# Fitting a three-helix minibinder to a TIGR00725 family protein

The target is a TIGR00725 family protein, possibly only one domain of it.

Target sequence: MQIAVIGQAERSDLKELIAYEVGQHIARKGGILITGGMGGVMEACAKGAKSEGGQTVGILPVYEKEKGNRFLDIIIPSGLGHARNALVVSSADVVIAIGGEYGTLSEISIALKLEKNVITLQSWDIPQLKTIKADNPKEAVKLAYQLAEE

Starting binder sequence: GEEGDAGFLEEDLDGEEYSRFADDFLARFEEEADDSELSREILRMYKEVFDEVKAEFAREAAQ

Modelled complex:
């Protein structure tokens, strides 16, 4: 199962702790982590997955492979800028969104357009967006697997 | 997500705020995007989903 984790590149101790734990739970269930491969939530989640022996993928917005964070097993330097976000979410069976920047909101929006289930974890809570709210990392990953069984 | 925005726990937007977000995002996307068929398709998908969400806000405002 491929789980995309989307979230802010800006550093936040709380969001990074949450993302790290999400990565751990994905790896413990044998899932593959898909991210944008950069910093912040993306890097913390990949680090958490690696700590449990998980597999990690980064789809970068730039052409330079070396600009990805150091916790990626597979690096895809797409060079697509903002368009890269569509590839991240389209690669997923389920999307988990952590935190909230307008970049994250755009990723949630396109994921919903692609008919992906989007689980929010301390993220945007907009009633007009049909997302599924989780309260903690373990619950978010458990929900992701439950939704995949449907 | 990119740098510059502080993390927040949970946030909502009204229809006008969502519309401004969507317009700003599309403007930046169009400035950055190449002239490829892939970029045009992704842009079309963003425009479609933003219009769908704007319509949802409008429907709820009319209730």
């Amino acid at each position: 199962m491929q789980i995309a984790v989307i979230g802010q590149a800006e550093r936040s101790d709380l969001k990074e702790l949450i993302a790290y734990e999400v990565g751990q739970h994905i790896a413990r269930k044998g899932g593959i982590l898909i991210t944008g491969g950069m910093g912040g939530v993306m890097e913390a989640c990949a680090k958490g997955a690696k700590s449990e022996g998980g597999q990690t993928v980064g789809i970068l917005p730039v052409y330079e492979k070396e600009k990805g964070n150091r916790f990626l097993d597979i690096i895809i330097p797409s060079g697509l800028g903002h368009a890269r976000n569509a590839l991240v979410v389209s690669s997923a069976d389920v999307v988990i969104a952590i935190g909230g920047e307008y970049g994250t909101l755009s990723e949630i929006s396109i994921a919903l357009k692609l008919e992906k289930n989007v689980i929010t974890l301390q993220s945007w809570d907009i009633p007009q967006l049909k997302t599924i709210k989780a309260d903690n990392p373990k619950e978010a990953v458990k929900l992701a697997y439950q939704l995949a069984e449907e | 997500g990119e740098e510059g925005d502080a993390g927040f726990l949970e946030e909502d937007l009204d229809g006008e705020e969502y519309s401004r977000f969507a317009d700003d995002f599309l403007a930046r996307f169009e400035e950055e995007a190449d002239d490829s068929e892939l970029s045009r398709e992704i842009l079309r998908m963003y425009k479609e989903v933003f219009d769908e969400v704007k319509a949802e806000f409008a429907r709820e405002a009319a209730q």

Structures and binding effects alike were computed from modelled interfaces; nothing here was measured.

## Helix 2 against the target's Tyr102 to Ser106 surface

The first variant put tyrosine in place of Phe21, in the binder's helix 2. Here's my read on that change: probably a loss in affinity, and a clear one, so the baseline stayed as it was. Phe21 had rested against the target's Tyr102, Leu105 and Ser106. With tyrosine there, the model no longer settled on a reliable placement for the side chain. The likely reason is the added hydroxyl, which brings polarity to a spot where a plain aromatic ring had fitted well.

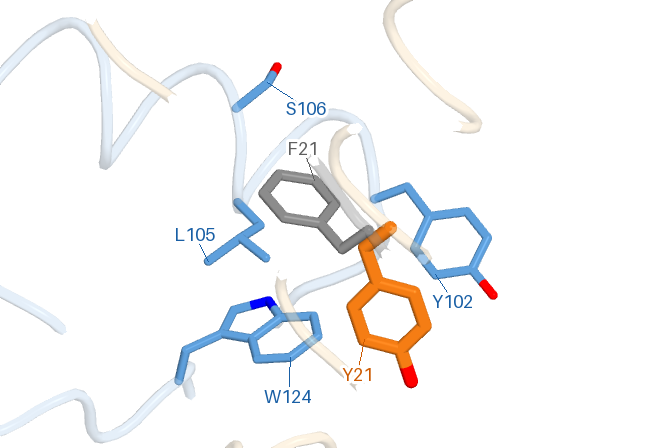
Close-up of tyrosine in place of Phe21, with the old side chain in gray, the new one in orange, and the target's Tyr102, Leu105, Ser106 and Trp124 in blue. The close-ups each come from a single predicted structure, whose polar contacts are dashed; the discussion ignores those that don't recur across predictions.

The next variant carried two changes near the binder's N-terminus: lysine in place of Asp5, in helix 1, and aspartate in place of Glu10, in the loop that follows. If I had to sum up the pair in a word, it'd be neutral, as predicted, and the baseline was kept. Residue 5 made no lasting contact with the target before or after. Glu10 had formed a salt bridge with the target's Lys133 while sitting close to the like-charged Asp125. Aspartate, one carbon shorter, gave up both and had only slight contact with the target's Ser123. Losing an attraction and a repulsion together may explain why so little changed.

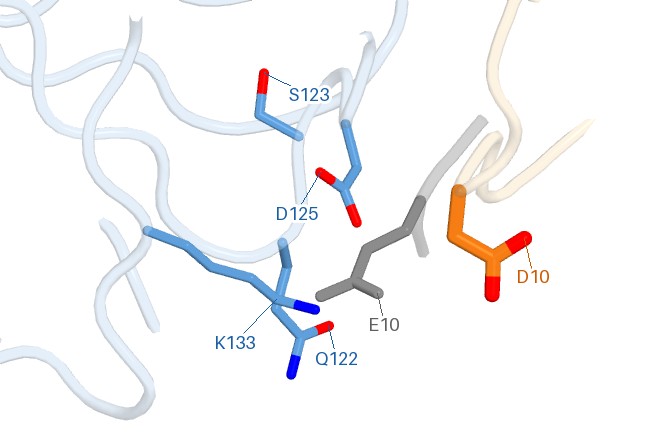
Close-up of aspartate in place of Glu10, with the target's Gln122, Ser123, Asp125 and Lys133 drawn.

Back in helix 2, a variant combined leucine in place of Phe21 with methionine in place of Phe25. The predicted verdict on this entry was destabilizing for binding, by a clear margin, and the baseline did not move. Phe21 had its contacts with the target's Tyr102, Leu105 and Ser106, while Phe25 lay against the target's His82 and Ser106. Neither replacement found a dependable position. Both are hydrophobic but lack an aromatic ring, which is probably part of what this surface was using. The pair can't say which loss mattered more.

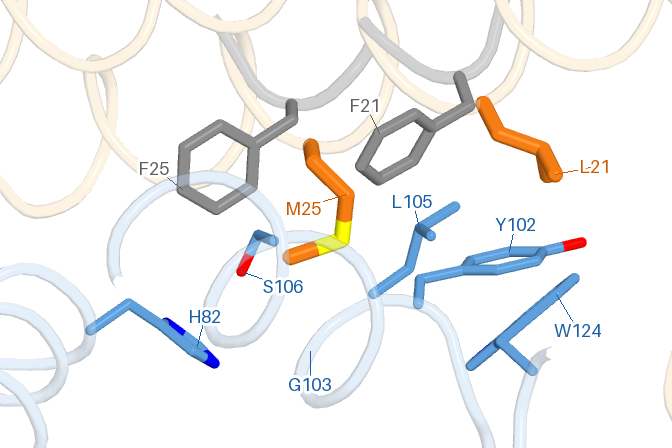
Close-up of leucine in place of Phe21 and methionine in place of Phe25, with the target's His82, Tyr102, Gly103, Leu105, Ser106 and Trp124 drawn.

## The binder's N-terminal loop and the target's Ser123 to Ile126 loop

This variant had one change, alanine in place of Glu11, in the loop before helix 2. Here's my read on it: probably a gain in affinity, clear enough that it became the new baseline. Glu11 had lain against the target's Trp124, and its backbone had hydrogen-bonded with the backbone of the target's Asp125. Alanine kept both contacts and added a backbone hydrogen bond with Ser123. Elsewhere, the binder's Phe57 now reached the target's Ile126. Removing a negative charge close to Asp125 probably helped.

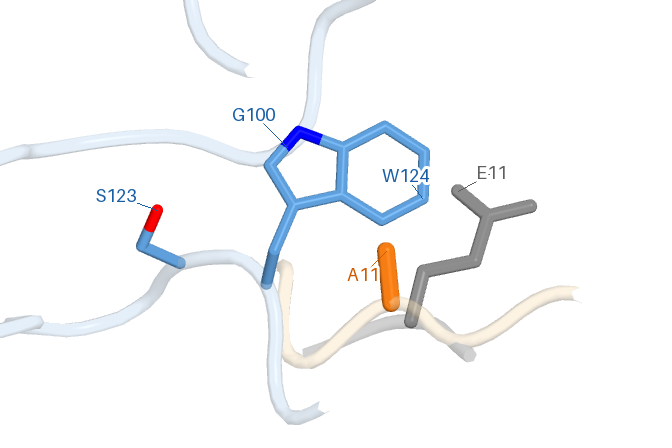
Close-up of alanine in place of Glu11, with the target's Gly100, Ser123 and Trp124 drawn.

Two changes came next: leucine in place of Glu3, in helix 1, and threonine in place of Asp12, in the loop. If I had to sum them up in a word, it'd be better, by a clear predicted margin, and both were carried into the new baseline. Glu3 had made no lasting contact, whereas Leu3 lay against the target's Leu14, one hydrophobic side chain on another. Asp12 had only brushed the target's Trp124, Asp125 and Ile126. Thr12 used its side chain to hydrogen-bond to the backbone of Asp125, and did so without bringing a second negative charge to that residue. Ala11 also gained contact with the target's Gly100. How much each change contributed is unknown.

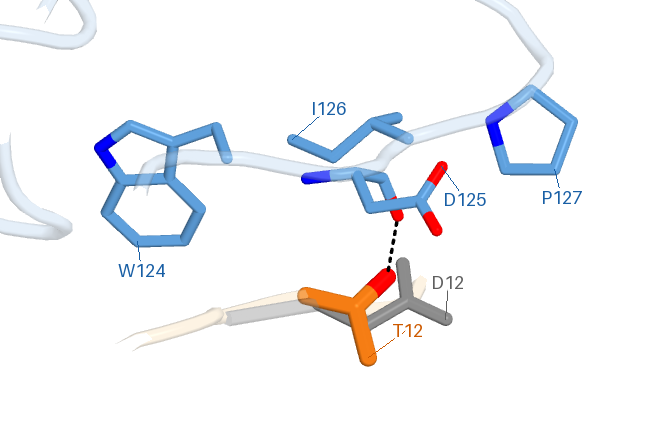
Close-up of threonine in place of Asp12, with the target's Trp124, Asp125, Ile126 and Pro127 drawn.

## Phe25, Tyr46 and the far end of helix 3

The following variant put tyrosine in place of Phe25, in helix 2, and leucine in place of Glu60, near the end of helix 3. The predicted verdict was destabilizing for binding, clearly so, and the baseline was retained. Tyr25 still lay against the target's Ser106, just as Phe25 had in this baseline. Glu60 had both touched the target's Gln128 and hydrogen-bonded to it; Leu60 kept the touch but lost the hydrogen bond, as a nonpolar side chain must. That loss may account for some of the drop, though the two changes were not tested apart.

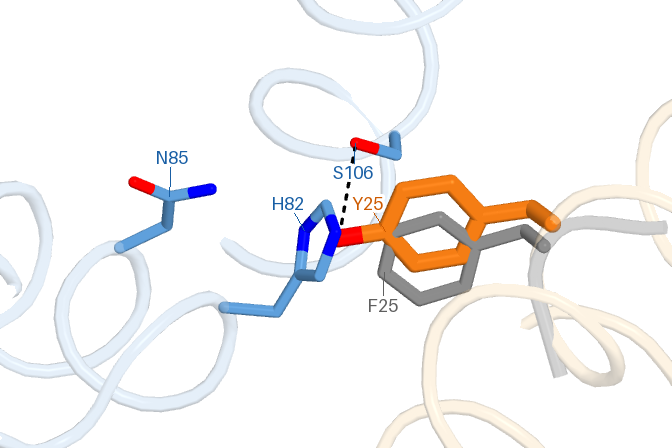
Close-up of tyrosine in place of Phe25, with the target's His82, Asn85 and Ser106 drawn.

Another pair placed alanine at Phe25 and proline at Phe57, the latter in helix 3. Here's my read on it: probably a loss in affinity, and a large one, so the baseline stood. Phe25 had covered the target's Ser106, and Phe57 had lain against Ile126 and Gln128. Neither new residue held a reliable position. Alanine is far smaller than phenylalanine, and proline tends to break helices, so either could have done the damage.

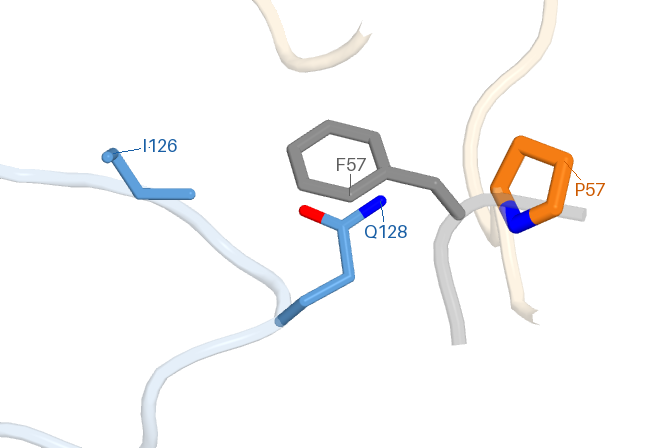
Close-up of proline in place of Phe57, with the target's Ile126 and Gln128 drawn.

The next variant combined serine in place of Gly4, in helix 1, with phenylalanine in place of Tyr46, midway along helix 3. If I had to sum it up in a word, it'd be worse, by a clear predicted margin, and neither change was kept. Gly4 had made only slight contact with the target's Gln122 and Asp135, and Ser4 made none that lasted. Phe46 lay against the target's Ser106 and Ile110 exactly as Tyr46 had. The contacts therefore don't explain the result.

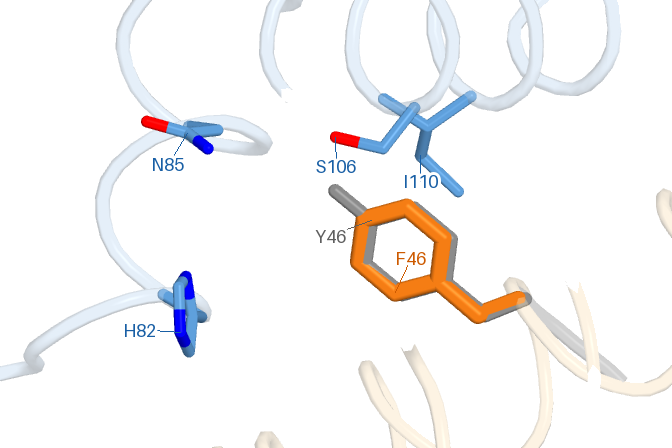
Close-up of phenylalanine in place of Tyr46, with the target's His82, Asn85, Ser106 and Ile110 drawn.

Position 46 was then changed alone, to histidine. The predicted verdict was strongly destabilizing for binding, and Tyr46 remained in the baseline. His46 kept its contact with the target's Ile110 but lost Ser106, and the binder's Ala11 lost its contact with Gly100. Histidine's ring is smaller and more polar than tyrosine's, so it probably covered this patch less well.

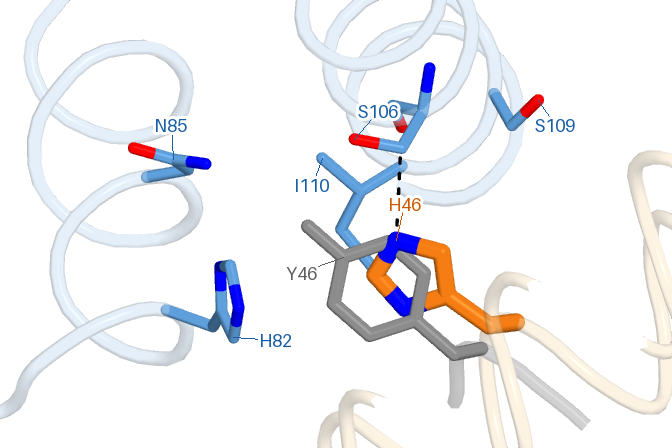
Close-up of histidine in place of Tyr46, with the target's His82, Asn85, Ser106, Ser109 and Ile110 drawn.

## Thr12 in the loop, and helix 3 from Phe50 to Glu60

A single change put proline in place of Thr12. Here's my read on it: probably a loss in affinity, again a large one, and the baseline was unchanged. Thr12's side chain had hydrogen-bonded to the backbone of the target's Asp125; proline has no hydroxyl to do that, and made only slight contact there. The neighbors shifted too. Leu9 picked up the target's Ser123, but Phe8 lost Leu14, and Glu10 lost its salt bridge with Lys133 as it moved away from Asp125.

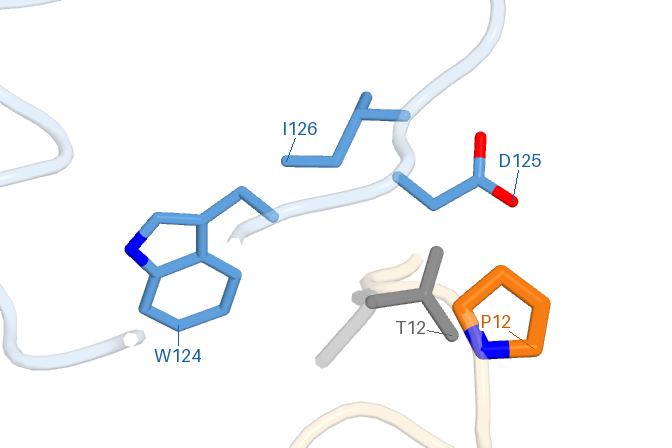
Close-up of proline in place of Thr12, with the target's Trp124, Asp125 and Ile126 drawn.

In helix 3, leucine in place of Phe50 was paired with arginine in place of Glu60. If I had to sum up the two in a word, it'd be worse, and by a large predicted margin; the baseline held. Phe50 had lain against the target's Ser109, and Glu60 had touched and hydrogen-bonded to Gln128. Neither replacement settled into a trustworthy position. Arginine reverses the charge at 60 and leucine removes the ring at 50, but the blame can't be divided between them.

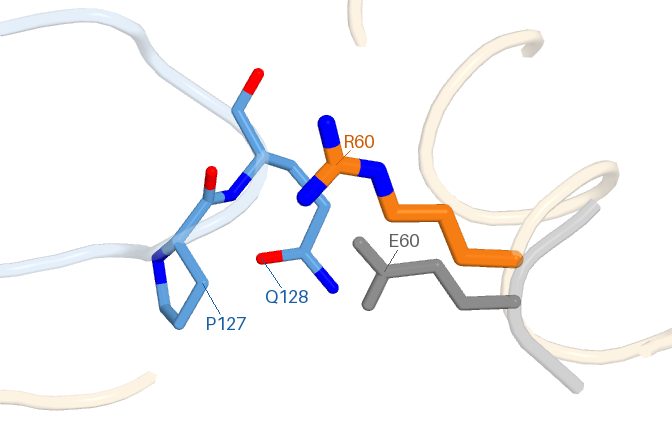
Close-up of arginine in place of Glu60, with the target's Pro127 and Gln128 drawn.

Another variant set leucine in place of Thr12 and tyrosine in place of Glu52, in helix 3. The predicted verdict was strongly destabilizing for binding, and the baseline was left alone. Thr12 had its hydrogen bond to the backbone of Asp125, and Glu52 a salt bridge with the target's Lys113. Both new side chains lacked a dependable placement. Leucine can't hydrogen-bond and tyrosine doesn't normally carry a negative charge, so each probably gave up a polar contact.

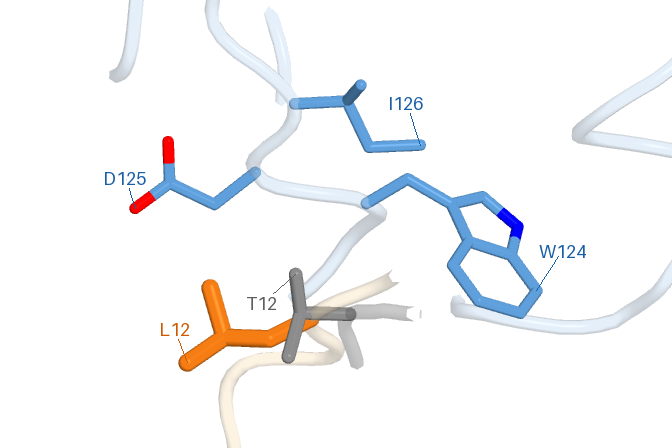
Close-up of leucine in place of Thr12, with the target's Trp124, Asp125 and Ile126 drawn.

Two loop changes followed: proline in place of Leu9 and serine in place of Thr12. Here's my read on the pair: probably no real difference, and the baseline was not replaced. Leu9 had only grazed the target's Gln122 and Ser123, and Pro9 made no lasting contact. Ser12 hydrogen-bonded to the backbone of Asp125 as Thr12 had, which fits the fact that both carry a hydroxyl.

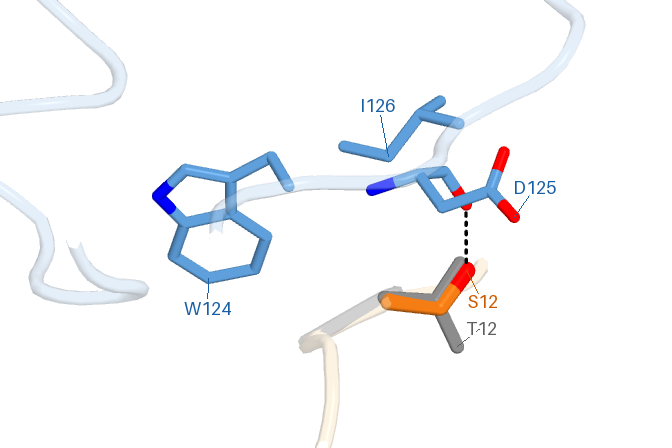
Close-up of serine in place of Thr12, with the target's Trp124, Asp125 and Ile126 drawn.

The next variant took glutamine in place of Glu52 and arginine in place of Phe57, both in helix 3. If I had to sum it up in a word, it'd be worse, by a large predicted margin, so the baseline persisted. Glu52 had been paired with the target's Lys113, and Phe57 had covered Ile126 and Gln128. Neither new side chain had a reliable position. Glutamine is neutral and can't form a salt bridge, while arginine swaps a hydrophobic ring for a charge; the two effects remain tangled.

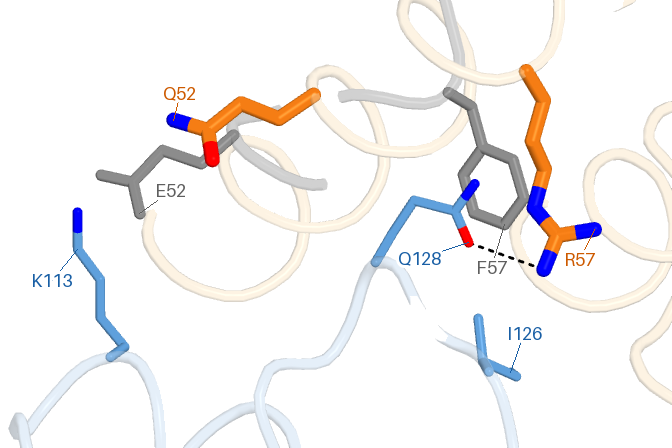
Close-up of arginine in place of Phe57 and glutamine in place of Glu52, with the target's Lys113, Ile126 and Gln128 drawn.

## The middle of helix 3 and the two ends of helix 2

This variant joined phenylalanine in place of Leu38, early in helix 3, to glutamine in place of Tyr46. The predicted verdict was strongly destabilizing for binding, and the baseline was kept. Phe38 actually gained contacts, adding the target's Ala83 and Leu87 to Leu80. Gln46, however, held on to Ile110 and lost Ser106. Contacts also vanished elsewhere: Phe8 with Leu14, Ala11 with Gly100, and Tyr18 with Leu105. Losing the aromatic ring at 46 is a plausible cause, though the change at 38 can't be cleared.

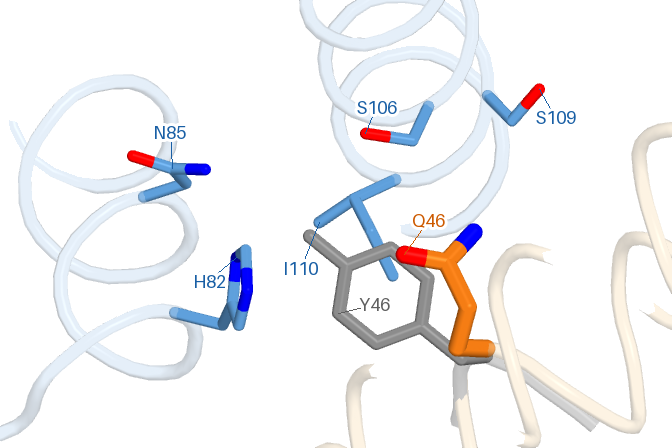
Close-up of glutamine in place of Tyr46, with the target's His82, Asn85, Ser106, Ser109 and Ile110 drawn.

A further pair put tryptophan in place of Tyr18, at the start of helix 2, and glutamine in place of Ala33, in the loop after it. Here's my read on it: probably a gain in affinity, a clear one, and both changes entered the baseline. Tyr18 had lain against the target's Leu105 and hydrogen-bonded to Ser109. Trp18 gave up that hydrogen bond but covered Leu129 as well as Leu105. Ala33 had made no lasting contact, while the side chain of Gln33 hydrogen-bonded to the backbone of the target's Leu80, His82 and Ala83. Larger hydrophobic cover and new polar contacts both fit the gain, in proportions the pair can't reveal.

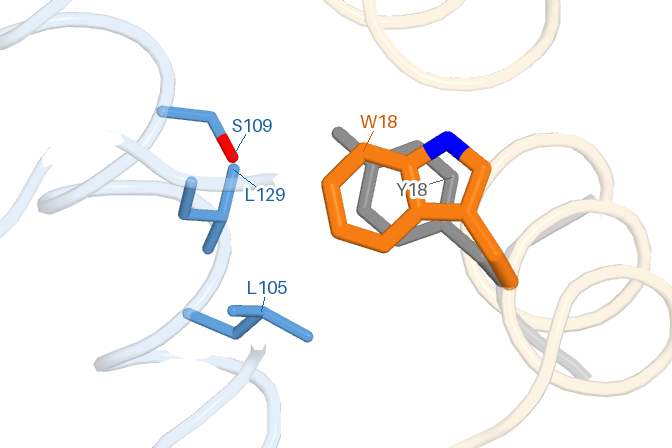
Close-up of tryptophan in place of Tyr18, with the target's Leu105, Ser109 and Leu129 drawn.

That variant was the overall best, with a large predicted improvement over the starting design. It carried Leu3, Ala11, Thr12, Trp18 and Gln33.

Final binder sequence: GELGDAGFLEATLDGEEWSRFADDFLARFEEEQDDSELSREILRMYKEVFDEVKAEFAREAAQ

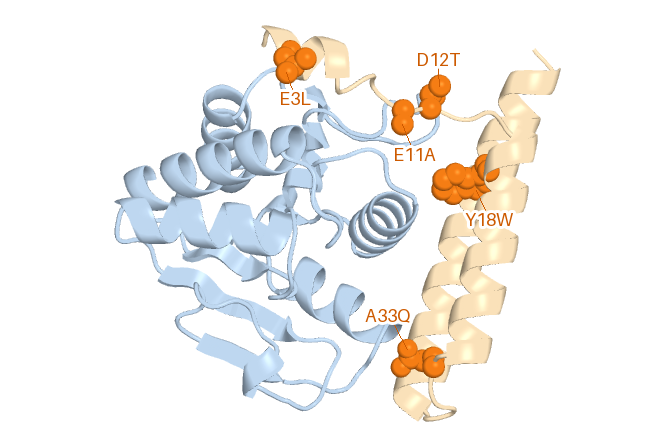
The whole final complex, with the target in pale blue, the binder in pale orange, and the side chains that differ from the start shown as orange spheres.

## What this target wants from a binder

The predictions favor aromatic side chains on the target's 102 to 110 helix surface. Phe21 and Tyr46 have the best support, since tyrosine at 21 and histidine at 46 each lost ground alone. Phe25 looks similar, but it was only ever changed alongside something else. At 18, tryptophan over Leu105 and Leu129 looks favorable, with the credit shared with Gln33 and its hydrogen bonds to the target's backbone.

Opposite the target's Asp125, the loop seems to want a small side chain with a hydroxyl at 12: serine matched threonine, proline alone was far worse, and leucine failed in a pair. Alanine at 11 was favored over glutamate on its own. Leu3 against the target's Leu14 is promising but was never separated from Thr12.

Along helix 3, the predictions favor keeping Glu52 opposite Lys113, Phe57 over Ile126 and Gln128, and Glu60 beside Gln128. Every replacement tried at these three positions did worse, yet always in company, so their individual weight is uncertain. What to avoid follows from this: extra negative charge near Asp125, proline at 12, and polar or smaller stand-ins for the aromatic residues at the center of the interface.